Substitutions in a minibinder against Arabidopsis CRK38

The target is a Gnk2-homologous domain of cysteine-rich receptor-like protein kinase 38 from Arabidopsis thaliana.

Target sequence: GFICVGSSFPTNSSYQKNRDSLFSTLSDKVTTNGGFYNASLDGVHVVGLCRRDYDRQGCINCVEESIRQIKTSCSNRVQSFHCNSDDRERVSCLVRTTDQST

Starting binder sequence: QFKSYEDLYDSPLAEVFRDHTDEIFEKFQEILKETGFDPNGSISDFIKNNKDILRKMVENFLKKHGEKATPELVQTGMLFIKLAFGNKSAFSN

Co-folded model of the target and the binder:
Amino acid sequence: GFICVGSSFPTNSSYQKNRDSLFSTLSDKVTTNGGFYNASLDGVHVVGLCRRDYDRQGCINCVEESIRQIKTSCSNRVQSFHCNSDDRERVSCLVRTTDQST
Amino acid sequence: QFKSYEDLYDSPLAEVFRDHTDEIFEKFQEILKETGFDPNGSISDFIKNNKDILRKMVENFLKKHGEKATPELVQTGMLFIKLAFGNKSAFSN
Repeated sequence: GFICVGSSFPTNSSYQKNRDSLFSTLSDKVTTNGGFYNASLDGVHVVGLCRRDYDRQGCINCVEESIRQIKTSCSNRVQSFHCNSDDRERVSCLVRTTDQST
Repeated sequence: QFKSYEDLYDSPLAEVFRDHTDEIFEKFQEILKETGFDPNGSISDFIKNNKDILRKMVENFLKKHGEKATPELVQTGMLFIKLAFGNKSAFSN
């Protein structure tokens, strides 16, 4: 499922570059940090999480699919949330990006 | 009680919430629709201004999963919503 809210950032903006930079390492960071990771870069904030008892590759795949879904379905919205699950793999994950400071 | 979102996520109290994050996500979406949330608005402001509705969602979730909705466990669920959807530190100061 998706939640896409807030304004849209311009294509090729520094905001997009910062978001994509945080996204590029998120699946690795979530899996190496026990299933939860948050990070910020220049006003962009991301969270990733997986179930604690996840299959490691399943968590990677889930987070990467969630990032792809945000890019295709929430486009450039500054507050974008996606939650994905696969009952066969016993994996679920949430990816969030937002412009609002923590 | 918790010093960070990492401490919350790692807590045994958070287990039922992190194991059913997809269900919590769906219930949160339903609440946004039912309240007529403006998609140009702020999720953080929504959470702040709708604590009673979200608390009831947490209580119903806990009951569904065979948990007693104690104040501590309900508070953990409210913090988990902030971990998942919020942008404001629950643990600052």

Every structure and binding outcome here comes from computation rather than experiment.

1. Is F25Q a gain, a loss or neutral for predicted binding? A large loss. In helix 2 of the binder, Phe25 nestles among the target's Gly1, Phe2, Ile3, Phe81, His82, Cys83 and Leu94. With glutamine there, the binder has no reliable placement, probably because a polar amide is a poor match for this largely nonpolar patch. The starting design remains the incumbent, the best design so far and the basis for the next step.

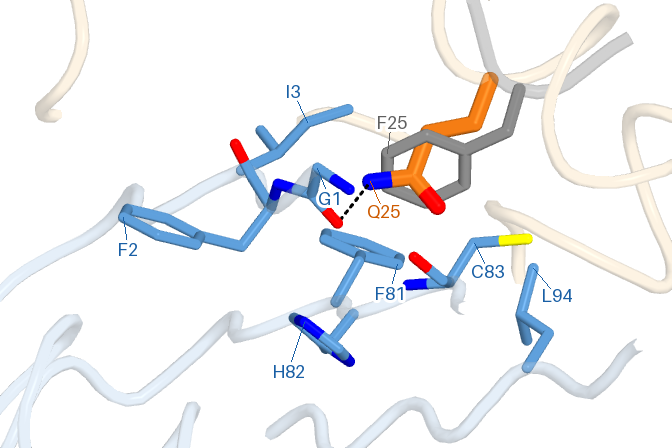
F25Q, with the old side chain in gray, the new one in orange, and target residues including Ile3, Phe81 and Leu94 in blue. Each close-up shows one of several predicted models, with close polar atoms joined by dashes; the text counts only contacts that most of the models share.

2. Does the F80L variant show enhanced predicted affinity over the incumbent? No, it is greatly diminished. The binder's Phe80, in helix 4, only grazes the target's Leu49, yet the leucine variant yields no dependable complex. So slight a contact does not explain the loss, though the ring may help hold the binder's own helices in place. Phe80 stays.

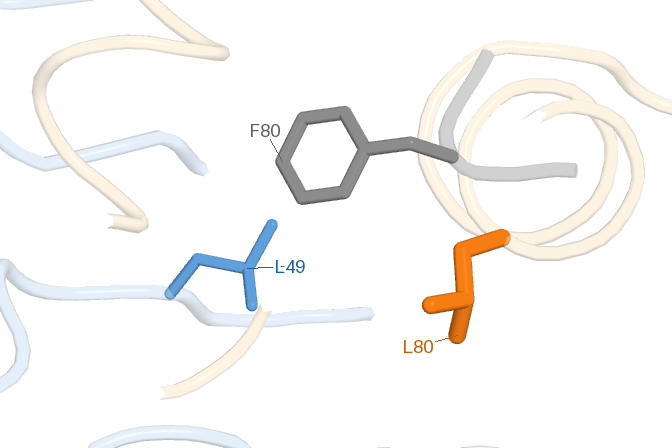
F80L beside the target's Leu49.

3. Is F25L expected to make the binder less effective? Yes, far less effective. Leucine keeps this helix 2 position hydrophobic, but the pose that sets Phe25 against the target's Ile3, Phe81 and Leu94 is no longer predicted with confidence. Taken with the glutamine result, this suggests that the site needs the breadth and flatness of a ring as well as nonpolar character. Phe25 is kept.

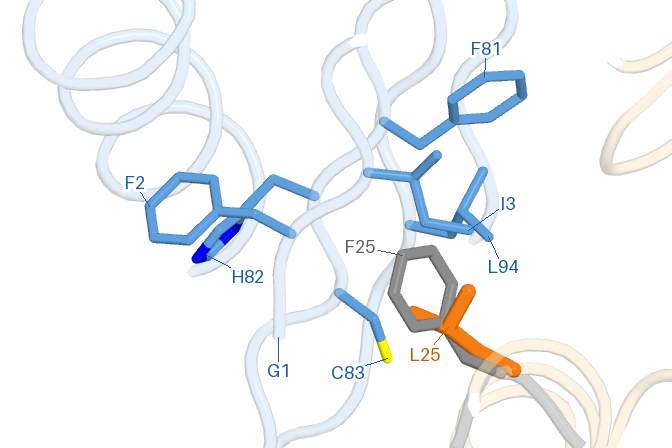
F25L among the target's Gly1 to Ile3, Phe81 to Cys83, and Leu94.

4. Would you expect the I43A variant to bind more tightly or more loosely than the incumbent? Much more loosely, by prediction. Ile43, in the binder's helix 3, rests on the target's Val5 and Phe81 while its backbone hydrogen-bonds to the target's Gln79. Alanine could offer the same backbone bond, yet no convincing docked arrangement emerges, so the missing hydrophobic bulk is the likely cause. The substitution is dropped.

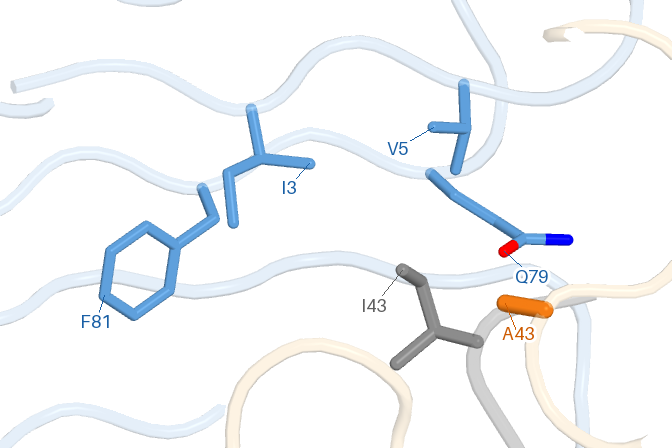
I43A with the target's Ile3, Val5, Gln79 and Phe81.

5. Does Y9F count as a gain, a loss or neutral for modelled binding? Neutral. Tyr9, in binder helix 1, hydrogen-bonds to the target backbone at Gly35 and Cys50 and lies against Gly35, Phe36 and Leu49. Phenylalanine keeps that packing but loses the bonds, while elsewhere the binder's Asn40 gains a hydrogen bond to the target's Arg77. The hydroxyl seems dispensable here, but removing it brings no advantage, so the incumbent stands.

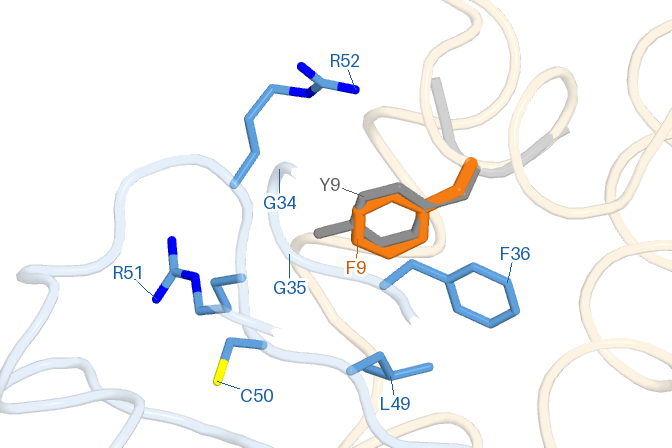
Y9F near the target's Gly35, Phe36, Leu49 and Cys50.

6. Does E6L enhance computed affinity over the incumbent? No, it sharply diminishes it. Glu6, in binder helix 1, leans on the target's Phe36. Leucine might seem a natural partner for that ring, but the variant cannot be placed on the target with any certainty. The contact alone does not account for this, and the position may simply prefer a polar tip. Leucine is rejected.

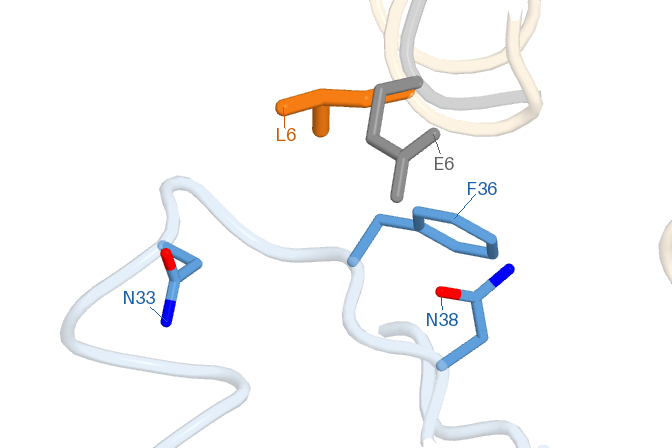
E6L laid onto the earlier design's pose, with the target's Asn33, Phe36 and Asn38.

7. Does D22P render the binder less effective in the prediction? No, more effective. Asp22, in binder helix 2, touches the target's Ser85, whereas proline sits against the target's Cys83 and Ser92. The binder's Tyr9 also picks up contact with the target's Arg52. Proline often disrupts helices, but here its compact, uncharged ring may suit the edge of the patch that holds the binder's Phe25. The D22P variant becomes the incumbent.

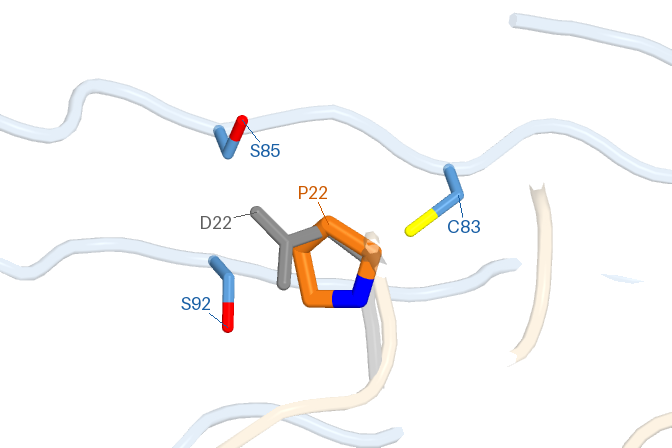
D22P facing the target's Cys83, Ser85 and Ser92.

8. Would you say the N87W variant is modelled to bind more tightly or more loosely than the incumbent? Neither; it does about as well. Asn87, in a binder loop, lies against the target's Ser101 and Thr102. Tryptophan only brushes them, and the backbone of the binder's Gly86 loses its hydrogen bond to the target's Arg96. These small polar neighbours apparently give a large ring little to work with. The incumbent is unchanged.

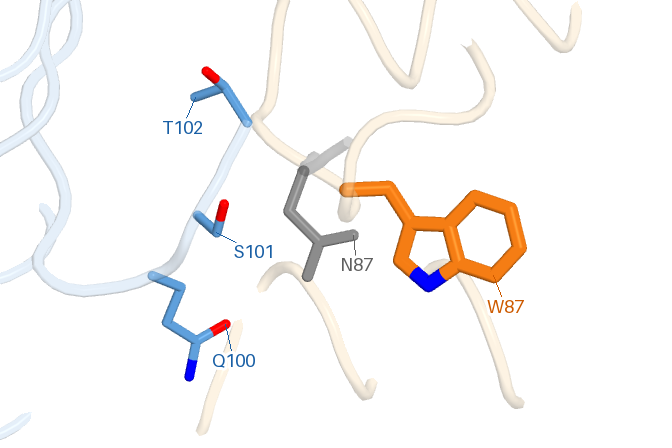
N87W alongside the target's Gln100, Ser101 and Thr102.

9. For predicted binding, is E6Q a gain, a loss or neutral? A gain. Glutamine keeps this helix 1 position against the target's Phe36. Farther away, the binder's Asn87 takes over from its Ala84 in making a backbone hydrogen bond to the target's Arg96. Asn87 also reaches the target's Gln100, and the binder's Lys88 meets the target's His45. Since leucine also removes the charge and fares badly, a side chain that is both neutral and polar seems preferred. E6Q is carried forward with D22P.

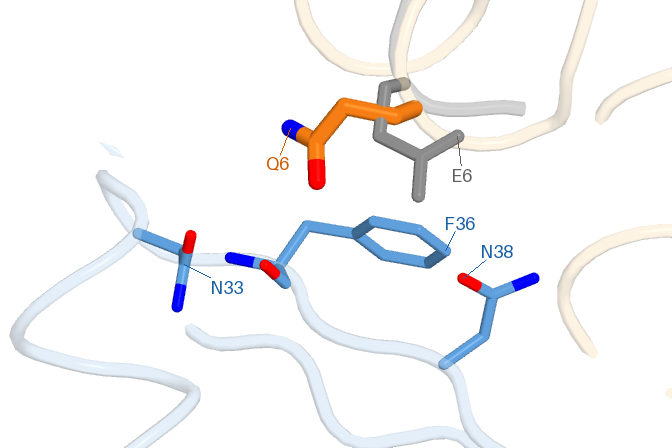
E6Q with the target's Asn33, Phe36 and Asn38.

10. Does the N87S variant show higher predicted affinity than the incumbent? Yes, higher. In this binder loop, serine preserves asparagine's backbone bond to the target's Arg96 and its contacts with Gln100, Ser101 and Thr102. It adds a hydrogen bond to the backbone of the target's Thr102, as does the binder's Ser44. A short hydroxyl side chain plausibly lets this end of the target settle closer. N87S joins the incumbent.

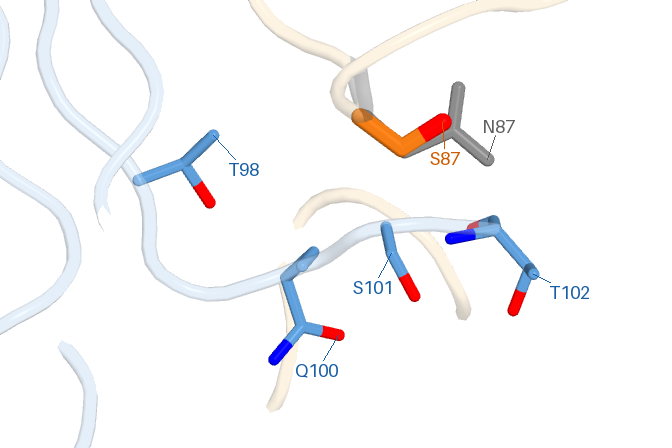
N87S with the target's Thr98, Gln100, Ser101 and Thr102.

11. Is Q29K predicted to leave the binder less effective? No, about equally effective. Gln29, in binder helix 2, hydrogen-bonds to the backbone of the target's Phe2 and touches Ile3. Lysine gives up the bond but lies along both residues, and the binder's Tyr9 gains contact with the target's Leu49. The added packing may offset the lost bond. Gln29 stays.

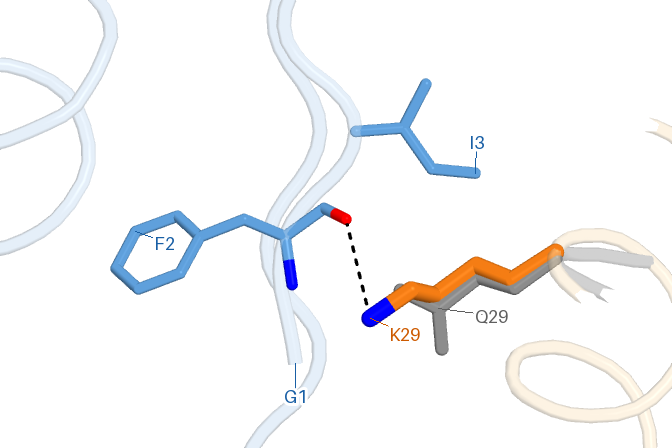
Q29K next to the target's Gly1, Phe2 and Ile3.

12. Can you tell whether the Y9L variant is computed to bind more tightly or more loosely than the incumbent? More loosely. From helix 1, leucine touches the target's Phe36 and Leu49 but cannot make tyrosine's bonds to the Gly35 and Cys50 backbone. The binder's Gln6 loses contact with the target's Phe36, and its Thr21 with Leu49. Some shifts look helpful, such as new bonds from the binder's Arg18 to the target backbone at Gly34 and Gly35, so the contacts explain the loss only partly. Tyr9 is retained.

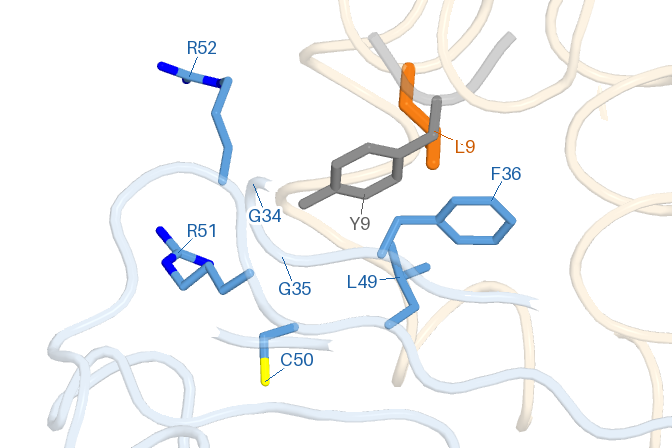
Y9L with the target's Gly34 to Phe36 and Leu49 to Arg52.

13. Would you class F28I as a gain, a loss or neutral for computed binding? A loss. Phe28, in binder helix 2, presses on the target's Ile3, which isoleucine hardly reaches. The binder's Ser44 and Ser87 also let go of the target's Gln100, and Ser44 loses its bond to Thr102, although the binder's Ala84 gains contact with the target's Leu94. The ring's longer reach probably matters here, and Phe28 stays.

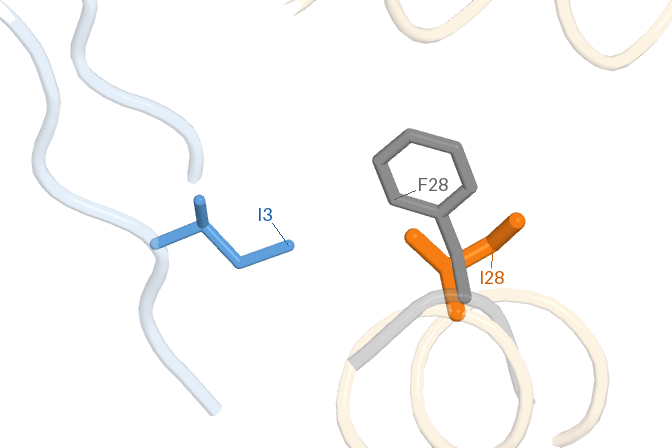
F28I opposite the target's Ile3.

14. Is the modelled affinity of the F25R variant enhanced over the incumbent's? No, it is much diminished. Arginine brings a charged, flexible side chain to the helix 2 position where phenylalanine meets the target's Ile3, Phe81 and Leu94, and no trustworthy complex results. Polar, aliphatic and charged replacements all fare badly, which points to a need for the aromatic ring. The incumbent keeps Phe25.

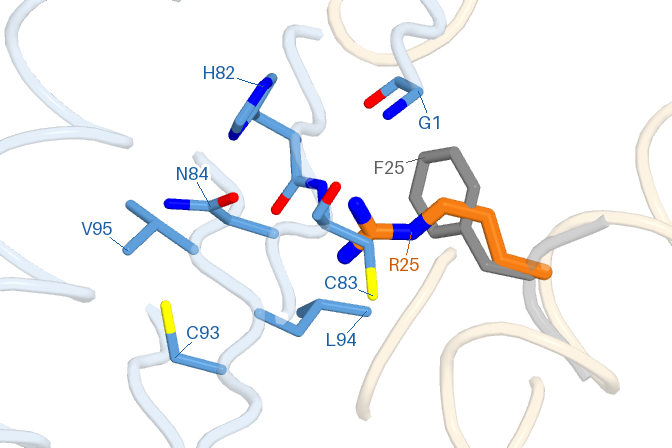
F25R laid onto the earlier design's pose, with target residues including Gly1, His82, Cys83 and Leu94.

15. Does Y5D make the binder less effective, as modelled? No, more effective. Tyr5, in binder helix 1, rests against the target's Phe36. Aspartate holds that contact and adds a hydrogen bond to the target's Asn38, while the binder's Gln6 gains one to the backbone of the target's Asn33. A short hydrogen-bond acceptor seems to use the polar surroundings of Phe36 better than a bulky ring does. Y5D is added to the incumbent.

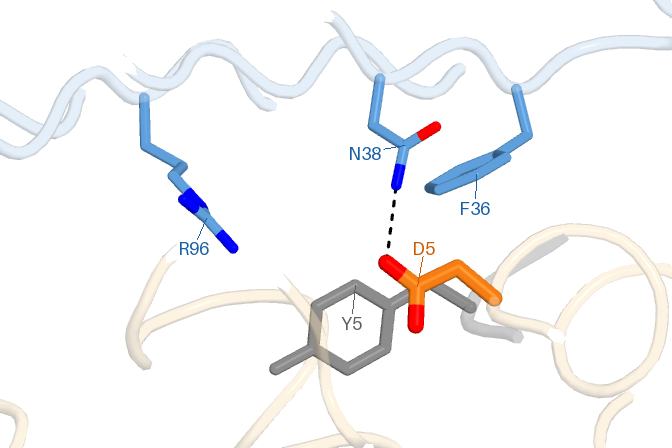
Y5D with the target's Phe36, Asn38 and Arg96.

16. Would you guess that the G41A variant binds more tightly or more loosely than the incumbent? More loosely, in the prediction. Gly41, in a binder loop, makes a backbone hydrogen bond to the target's Gln79. Alanine loses it and only skims the target's Val5, Gly6 and Gln79. The binder's Ser42 and Ser44 also lose their bonds to the target's Gln100 and Thr102, though new ones form elsewhere with its Arg77, Arg96 and Thr98. Glycine may permit a loop shape that alanine resists, and it is kept.

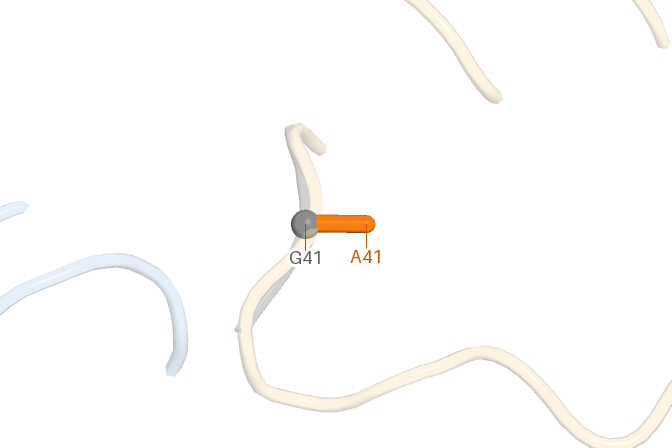
G41A, with no target residue close enough to be drawn.

17. Is Y9Q a predicted gain, a loss or neutral? Neutral. Glutamine in helix 1 touches the target's Phe36 and Leu49 without tyrosine's bonds to Gly35 and Cys50. The binder's Asp10 loses its salt bridge to the target's Arg52, while the binder's Glu15 meets that arginine and its Arg18 bonds to the target's Gly34 and Gly35. Leucine makes similar contacts yet fares worse, so the contacts do not readily explain the difference. Tyr9 remains.

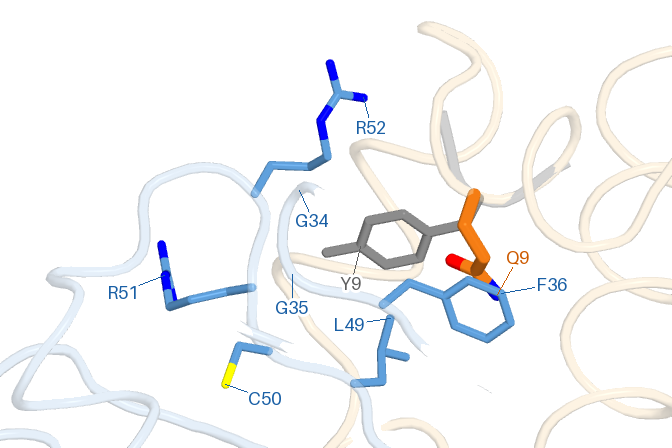
Y9Q near the target's Gly35, Phe36, Leu49 and Arg52.

18. Does the P22D variant show enhanced predicted affinity over the incumbent? No, it is comparable. Proline in helix 2 sits against the target's Cys83 and Ser92, while the restored aspartate makes only glancing contact with them and with Ser85. The binder's Asp10 also loses its backbone bond to the target's Arg52. Proline's advantage in step 7 does not reappear, so it may depend on the rest of the sequence. The incumbent keeps Pro22.

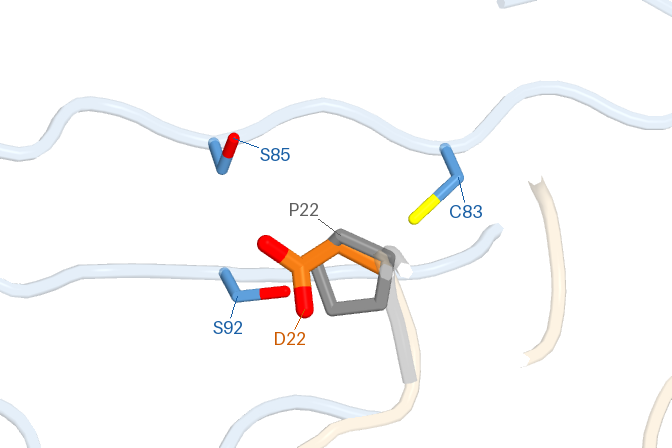
P22D facing the target's Cys83, Ser85 and Ser92.

The best design of the series carries Y5D, E6Q, D22P and N87S. It is predicted to bind far better than the starting design, and its interface is modelled with confidence.

Final binder sequence: QFKSDQDLYDSPLAEVFRDHTPEIFEKFQEILKETGFDPNGSISDFIKNNKDILRKMVENFLKKHGEKATPELVQTGMLFIKLAFGSKSAFSN

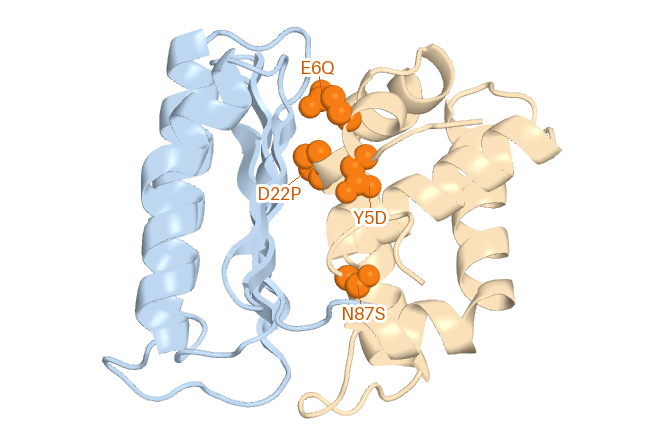
The whole final complex, with the target in pale blue, the binder in pale orange, and the side chains that differ from the start as orange spheres.

The predictions favor a binder that covers the nonpolar strand surface formed by the target's Ile3, Val5, Phe81 and Leu94. That calls for phenylalanine at binder positions 25 and 28 and a bulky hydrophobic residue such as isoleucine at 43. The binder's Phe80 and Gly41 are also worth keeping, perhaps for the shape they give it.

Around that centre, the predictions favor polar side chains on the binder: aspartate at 5 to reach the target's Asn38, glutamine at 6 beside its Phe36, and serine at 87 to bond with its Thr102. There is more freedom at binder position 9, which accepts tyrosine, phenylalanine or glutamine, and at 29, which accepts glutamine or lysine. Proline at 22 helps in one sequence context and makes little difference in another.

The substitutions to avoid are those that replace the binder's Phe25, shrink its Phe28, Ile43 or Phe80, put alanine at 41, or put leucine at 6 or 9.